The target is a bacterial glutaredoxin family protein.

Target sequence: MTGSPHITFVTRDRCSICEDLHERVLAHTKRLGIDVVTVDVDTDPALLERYGHTVPVLLRADGTVLAAGRVSTPSLLVALVAAKRSNR

Starting nanobody, numbered sequentially along the chain: QVQLAETGGGLVQPGGARTLSCAASESVQNLIIIGWYRQAPGKPRELVAEINFRGGLTYGDSLKGRFTISRDNAANTVNLQMNNLAPEDTALYYCNAYFYLDGIFDEYWGQGTQVTVSS

In silico complex, binder last:
């Protein structure tokens, strides 16, 4: 029952799709009050195994995928609203 | 600023049906999610139903499959069909929408429309 709601943004250095999505994630999660934890896929062997070919990936706290790859802003916003509601 | 206008509330007998309609002042092309919440006196506001821009549907847990949400693109409205109404469905029903317009993502609420189920 304790702990802040958060989502995990799995990213990689020198990835323009990742940088674009990251900027939009940070902007909209701030407005929605969602904490974001950013993880470099190349520093975690389990994440690299699962997501190394699909970054960027946005995950719920329980590890389910909210969004992956090229994501339109409307699709991202649907995913973020869903993430906010599941933490209530 | 986006405005949402609810219609269709009123008094209904138990077992009856009613359709609520929400008209938006902006095009549904800027709509991300639109739907209905309700609040009975002394209770928290709860999700009834919503539809996203791709047609994905979400219903609240307490509805027992009696409610159906649909979008009418020609009328620029979102409708809630309520069937087999019971006293526990008495509440103020609110239209709620998330719009993404001119780079700004915001949430909007209507004023609410009262549905009262009584004998």
């Amino acid at each position: 029952m304790t702990g802040s709601p958060h989502i995990t943004f799995v990213t990689r250095d020198r990835c323009s799709i990742c940088e674009d999505l990251h900027e939009r994630v940070l902007a909209h999660t701030k407005r929605l009050g969602i904490d974001v934890v950013t993880v470099d896929v190349d520093t975690d062997p389990a994440l690299l195994e699962r997501y190394g070919h699909t970054v960027p990936v946005l995950l719920r706290a329980d590890g389910t995928v909210l969004a992956a790859g090229r994501v339109s802003t409307p699709s991202l916003l649907v995913a973020l609203v869903a993430a906010k509601r599941s933490n209530r | 600023q986006v405005q949402l206008a609810e219609t269709g509330g009123g008094l209904v007998q138990p077992g009856g049906a009613r359709t609520l309609s929400c008209a938006a002042s902006e095009s549904v092309q800027n709509l991300i999610i639109i739907g209905w919440y309700r609040q009975a006196p002394g209770k928290p506001r709860e999700l009834v139903a919503e539809i996203n821009f791709r047609g994905g549907l979400t219903y609240g847990d307490s509805l027992k499959g009696r409610f159906t949400i649909s979008r009418d693109n020609a009328a620029n409205t979102v409708n809630l069909q309520m069937n087999n109404l019971a006293p526990e469905d008495t509440a103020l029903y609110y239209c709620n929408a998330y719009f993404y317009l001119d780079g700004i993502f915001d949430e909007y609420w209507g004023q609410g429309t009262q549905v009262t189920v009584s004998s």

All the structures and effects here are computed predictions for the interface, not measurements.

The first step swaps F105L in the binder's CDR3, and predicted affinity rises. The phenylalanine lies against the target's L32, L77 and V81. Leucine keeps L32 and L77 but lets go of V81, while the neighboring binder residue I104 comes into contact with target R31. A smaller hydrophobic side chain may let the loop settle better against these helices. This design becomes the parent.

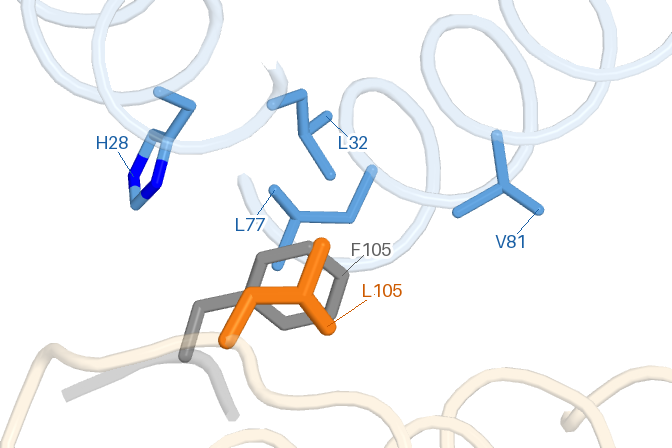
F105L near target H28, L32, L77 and V81, with the old side chain gray, the new one orange and target residues blue. Only one of the repeated predictions is pictured each time, with dashes for its possible hydrogen bonds; only those that persist from model to model count as bonds in the text.

Next come Y100F and L105F, both in CDR3, and the pair scores below the parent. F100 touches the same target residues as the tyrosine: H28, T73 and L77. F105 regains V81 and adds a backbone hydrogen bond to target R31, but binder I104 loses its contact with that arginine. This fits the earlier preference for leucine, although losing the tyrosine hydroxyl could also matter. Neither swap is kept.

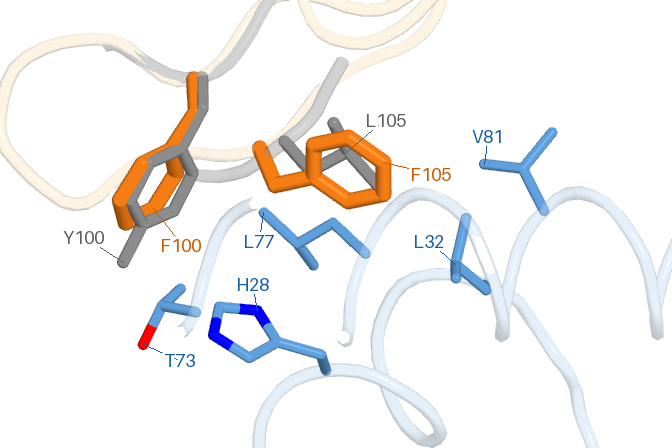
L105F and Y100F with target H28, L32, T73, L77 and V81.

Y98W with F99I, also in CDR3, is computed to be favorable. Y98 reaches only target V81, whereas the larger tryptophan spreads across L32, V81 and K84. Position 99 makes no lasting contact before or after. The broader ring is the likelier source of the gain, though I99 could help indirectly by shaping the loop. Both swaps go into the parent.

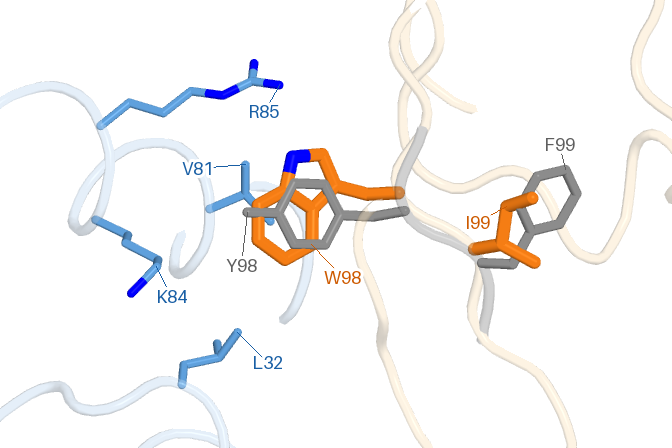
Y98W and F99I, shown with target L32, V81, K84 and R85.

With L101R in CDR3, predicted affinity is essentially unchanged. Neither side chain settles against the target, which probably explains why such a big change in chemistry is tolerated. The parent keeps its leucine.

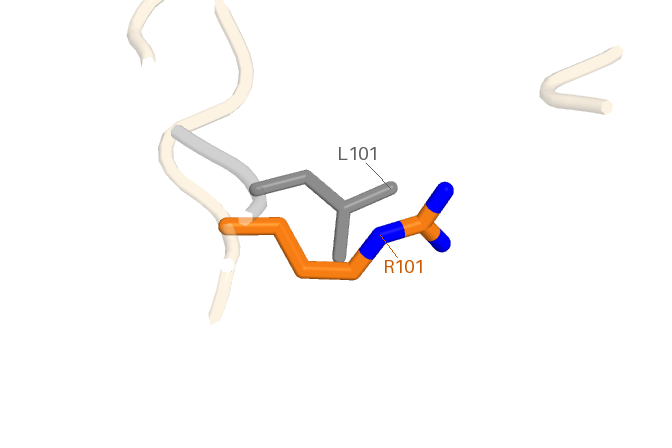
L101R, with no target residue near enough to draw.

Swapping I32T in CDR1 makes predicted affinity fall sharply. The isoleucine sits on a nonpolar patch formed by target P74, L77 and V78, and the threonine variant cannot be placed reliably on the target. Threonine is also branched, but it is smaller and brings a hydroxyl to a greasy surface. Since this swap comes alone, it is good evidence that the interface depends on I32, which stays.

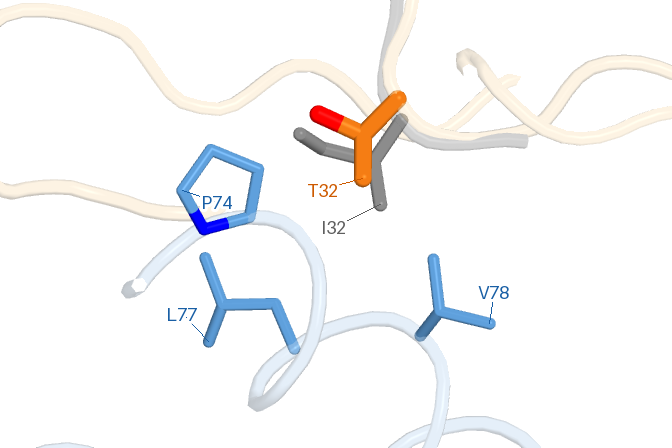
I32T beside target P74, L77 and V78.

The CDR3 pair L105W and E107N gives a poorer predicted binder. Tryptophan keeps the leucine's contacts with target L32 and L77, leans on R31, and hydrogen bonds to H28 and, through the backbone, to R31. Position 107 stays clear of the target.

Elsewhere, binder L47 picks up target R85 and Y100 picks up P74, but Y100 loses H28, I32 loses V78 and W98 loses K84. The bulky ring may gain its own contacts by shifting the rest of the interface. The parent stands.

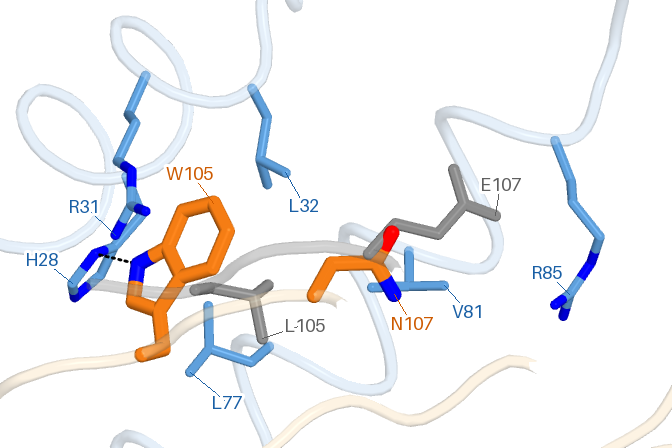
L105W and E107N with target H28, R31, L32, L77, V81 and R85.

For F53M in CDR2 plus Y100D in CDR3, the predicted effect is strongly negative. F53 covers target P74, S75 and V78, while methionine holds only P74. Aspartate gives up the tyrosine's contacts with H28, T73 and L77, as might be expected of a short, charged group replacing a ring.

Binder I32, I33 and W98 also lose target P74, V78 and L32, respectively. A new salt bridge from binder E107 to target R88 does not compensate, and both swaps are dropped.

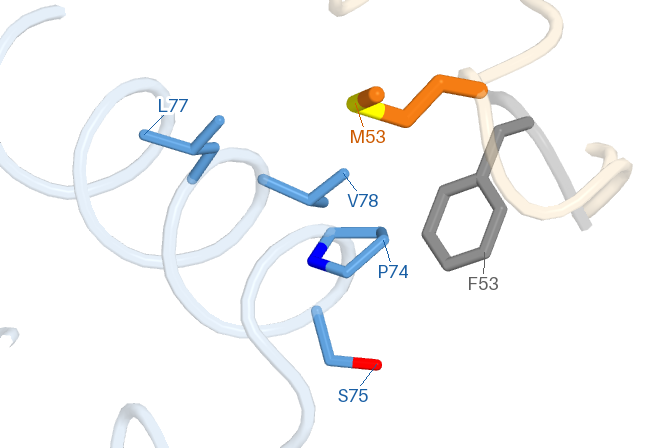
F53M next to target P74, S75, L77 and V78.

Predicted affinity falls when I33A in CDR1, G56A in CDR2 and W98Y in CDR3 are combined. I33 rests on target V78 and V81, but alanine only grazes V81. Y98 retains L32 and V81 without reaching K84, and position 56 is off the interface in both designs. Binder I32 also slips off target P74, and F53 off S75. Shrinking the side chains around V81 plausibly leaves looser packing, so far as a combined step can show. The parent is unchanged.

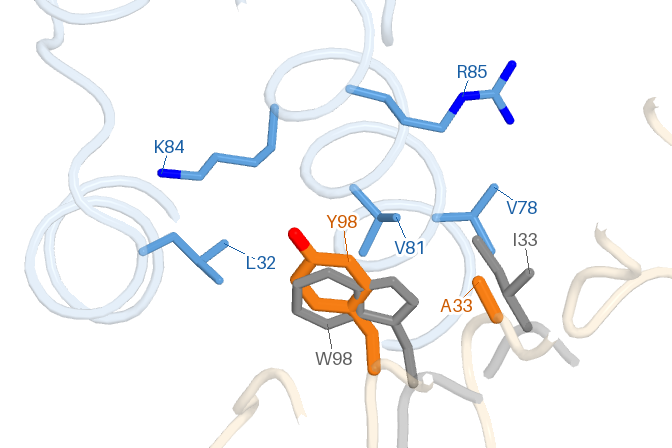
W98Y and I33A around target L32, V78, V81, K84 and R85.

L105M with D106P in CDR3 scores far below the parent. No dependable complex is predicted, so only the old contacts offer clues: L105 meets target L32 and L77, and D106 forms a salt bridge with R31. Proline removes that charge and restricts the backbone, making it the more obvious suspect, but methionine is not tested alone. The pair is discarded.

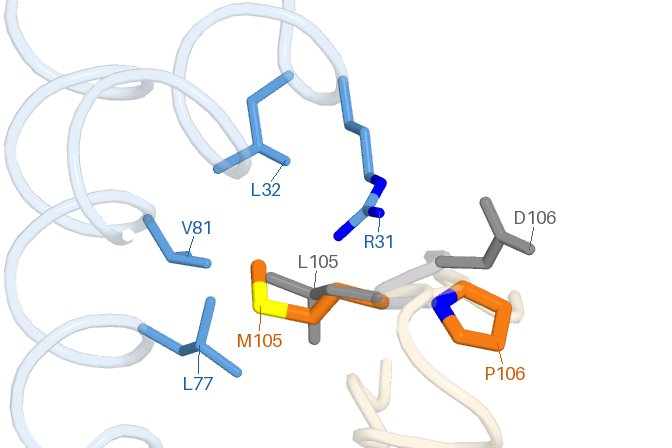
L105M and D106P with target R31, L32, L77 and V81.

A step combining I33F, R54S and Y100Q, one in each CDR, is computed to be highly unfavorable. The variant has no clear binding position. Phenylalanine may crowd target V78 and V81, where I33 fits, and glutamine removes the ring lying against H28, T73 and L77. The CDR2 residue R54 only brushes target S75, so it seems to have less to lose. None of these is carried forward.

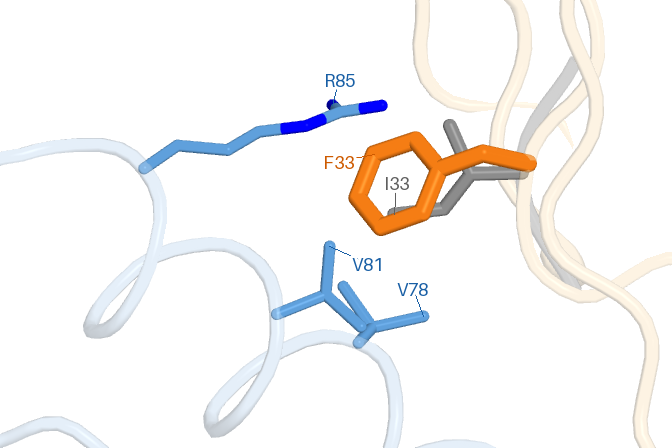
I33F beside target V78, V81 and R85.

I32F and I33Q in CDR1, together with Y100H in CDR3, yield a much poorer predicted binder. Its placement is too uncertain to read new contacts. All the replaced side chains meet the target helix running from T73 through V81. Extra bulk at 32, a polar amide at 33 or a smaller, more polar ring at 100 could each spoil that fit. The parent stays.

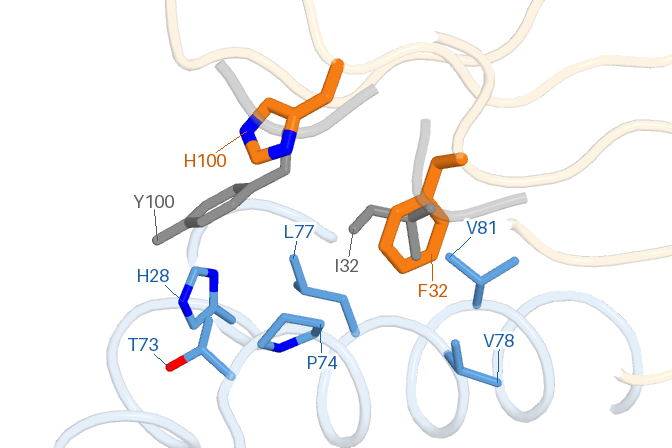
I32F and Y100H with target H28, T73, P74, L77, V78 and V81.

On its own, I33V in CDR1 scores about level with the parent. Valine is one carbon smaller and no longer reaches target V78, but it holds V81. The V78 contact therefore looks dispensable at this position. The parent keeps isoleucine.

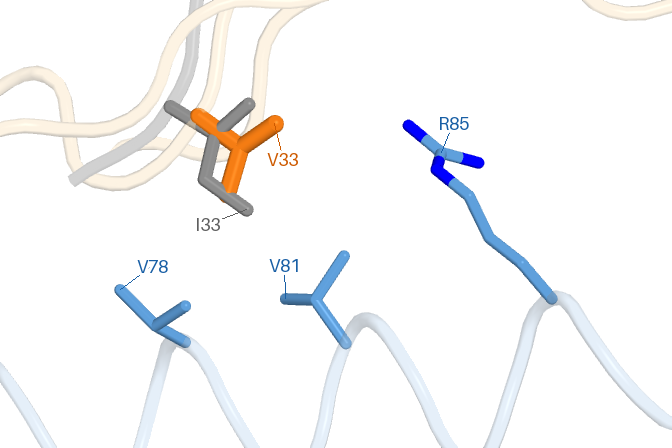
I33V near target V78, V81 and R85.

The predicted effect of I33L in CDR1 with L57T in CDR2 is negative. Leucine keeps target V81 and loses V78, just as valine does at no cost, and position 57 has no stable contact either way. The contacts do not explain this result. Position 33 may prefer branching next to the backbone, or L57T may disturb the binder itself. Neither is adopted.

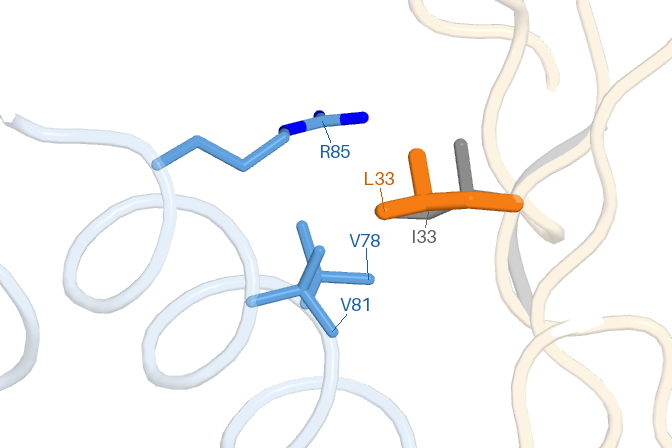
I33L near target V78, V81 and R85.

With E50K in CDR2 and Y100R and L105I in CDR3, predicted affinity falls steeply. No reliable arrangement emerges. E50 forms a salt bridge with target R85, so lysine would probably turn attraction into repulsion. Arginine replaces the ring against H28, T73 and L77, and isoleucine changes the shape presented to L32 and L77. The separate costs are unknown, and the parent is retained.

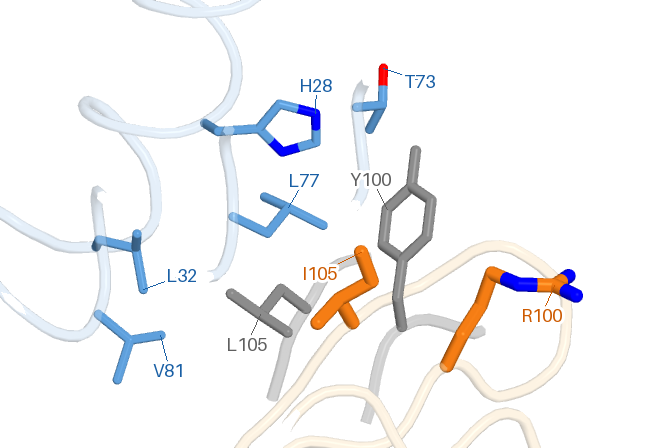
Y100R and L105I with target H28, L32, T73, L77 and V81, the variant overlaid on the parent's pose.

I33V returns alongside R54F and T58L in CDR2, and this design scores above the parent. Where R54 only skims target S75, phenylalanine lies across P74, S75 and V78. It takes over some ground from its neighbors, as binder F53 loses S75 and V78 and I32 loses P74.

V33 again holds target V81, and position 58 stays out of contact. Because I33V alone is neutral, a ring covering this largely nonpolar patch is the best explanation, although R54F is not separated from T58L. All three swaps enter the parent.

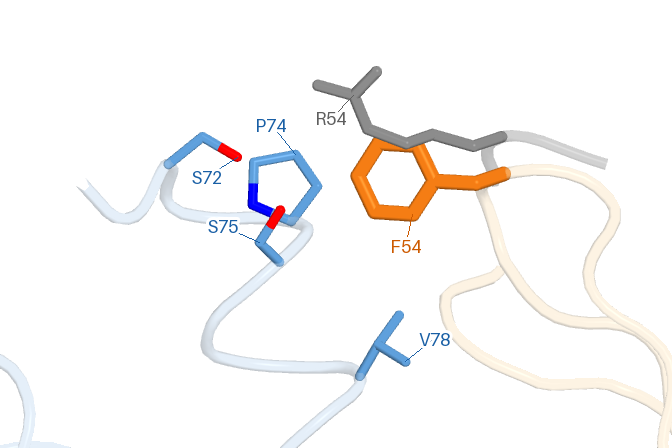
R54F with target S72, P74, S75 and V78.

The combination of F53Q and F54R in CDR2 with Y100I in CDR3 is computed to be very unfavorable. The prediction cannot settle on a binding mode. These swaps strip away the rings covering target P74, S75 and V78, along with the one against H28, T73 and L77. Earlier parents manage with R54, so that reversal alone is unlikely to explain the collapse. The variant is set aside.

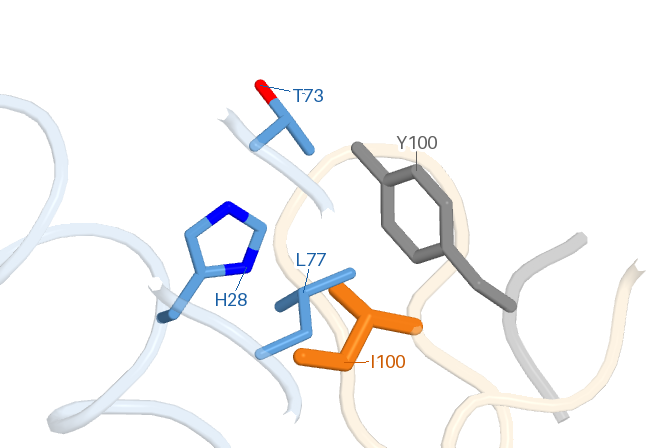
Y100I with target H28, T73 and L77, the variant overlaid on the parent's pose.

N52H and F54K in CDR2, plus W98Y in CDR3, make a poorer predicted binder. Histidine preserves the asparagine's contact with target V78, but lysine abandons the P74, S75 and V78 patch. Y98 touches V81 and R85 in place of the tryptophan's L32, V81 and K84. Binder I32 recovers target P74, which is evidently not enough. The result is consistent with both F54 and W98 being useful, and the parent keeps them.

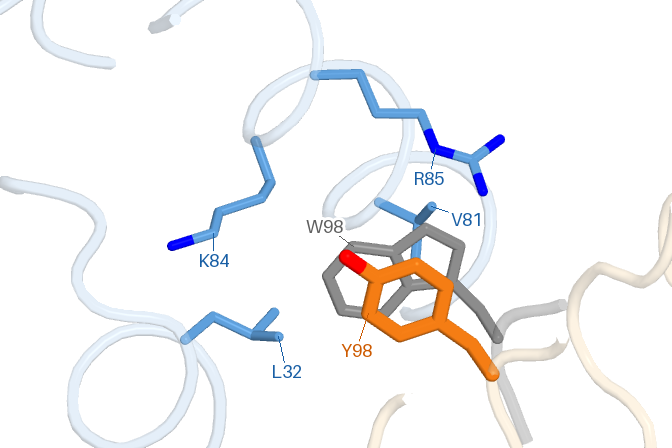
W98Y with target L32, V81, K84 and R85.

Predicted affinity falls a long way with F53A in CDR2 and I104V and L105D in CDR3. There is no trustworthy pose to inspect. Alanine and valine shorten the side chains that meet target P74 and R31, respectively. Aspartate would put a charge against the hydrophobic L32 and L77, probably the costliest of these changes. None is kept.

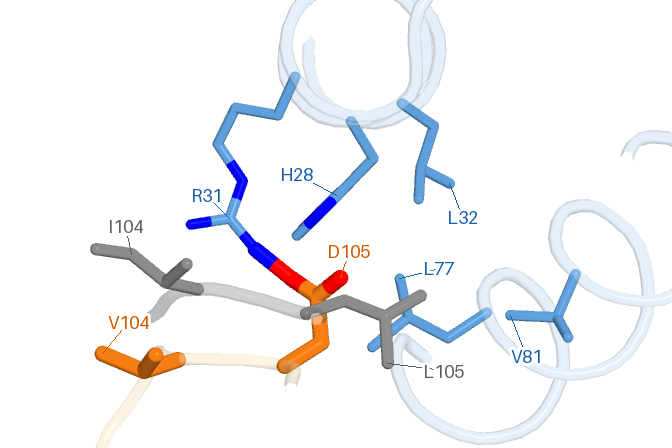
L105D and I104V with target H28, R31, L32, L77 and V81.

The best design overall carries I33V, R54F, T58L, Y98W, F99I and F105L. It is a much better predicted binder than the starting nanobody, with moderate confidence in the modelled interface.

Final sequence: QVQLAETGGGLVQPGGARTLSCAASESVQNLIVIGWYRQAPGKPRELVAEINFFGGLLYGDSLKGRFTISRDNAANTVNLQMNNLAPEDTALYYCNAWIYLDGILDEYWGQGTQVTVSS

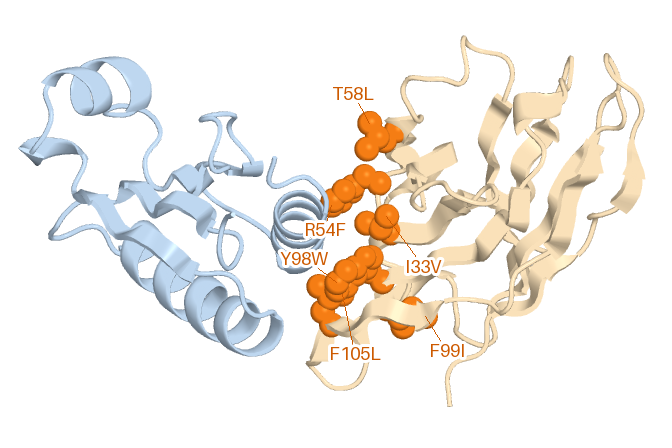
The final complex, with the target pale blue, the binder pale orange and side chains that differ from the start as orange spheres.

The predictions favor well-fitted hydrophobic cover over the target's L32, P74, L77, V78 and V81. The clearest single-swap evidence is for isoleucine over threonine at binder position 32 and leucine over phenylalanine at 105. Position 33 takes isoleucine or valine against target V81. Combined steps point to aromatic rings around these residues: binder F53 and F54 at the P74 end of the helix, W98 across L32, V81 and K84, and Y100 against H28, T73 and L77.

The target's arginines appear to suit acidic partners, with binder E50 pairing with R85 and D106 with R31, though neither is changed in isolation. In the final model, binder Y37 and N96 also hydrogen bond to R85, and I104 rests against R31.

The predictions argue against polar or charged replacements on the hydrophobic patch, disrupting the salt bridges, and large rings at binder position 105, even when they bring extra hydrogen bonds.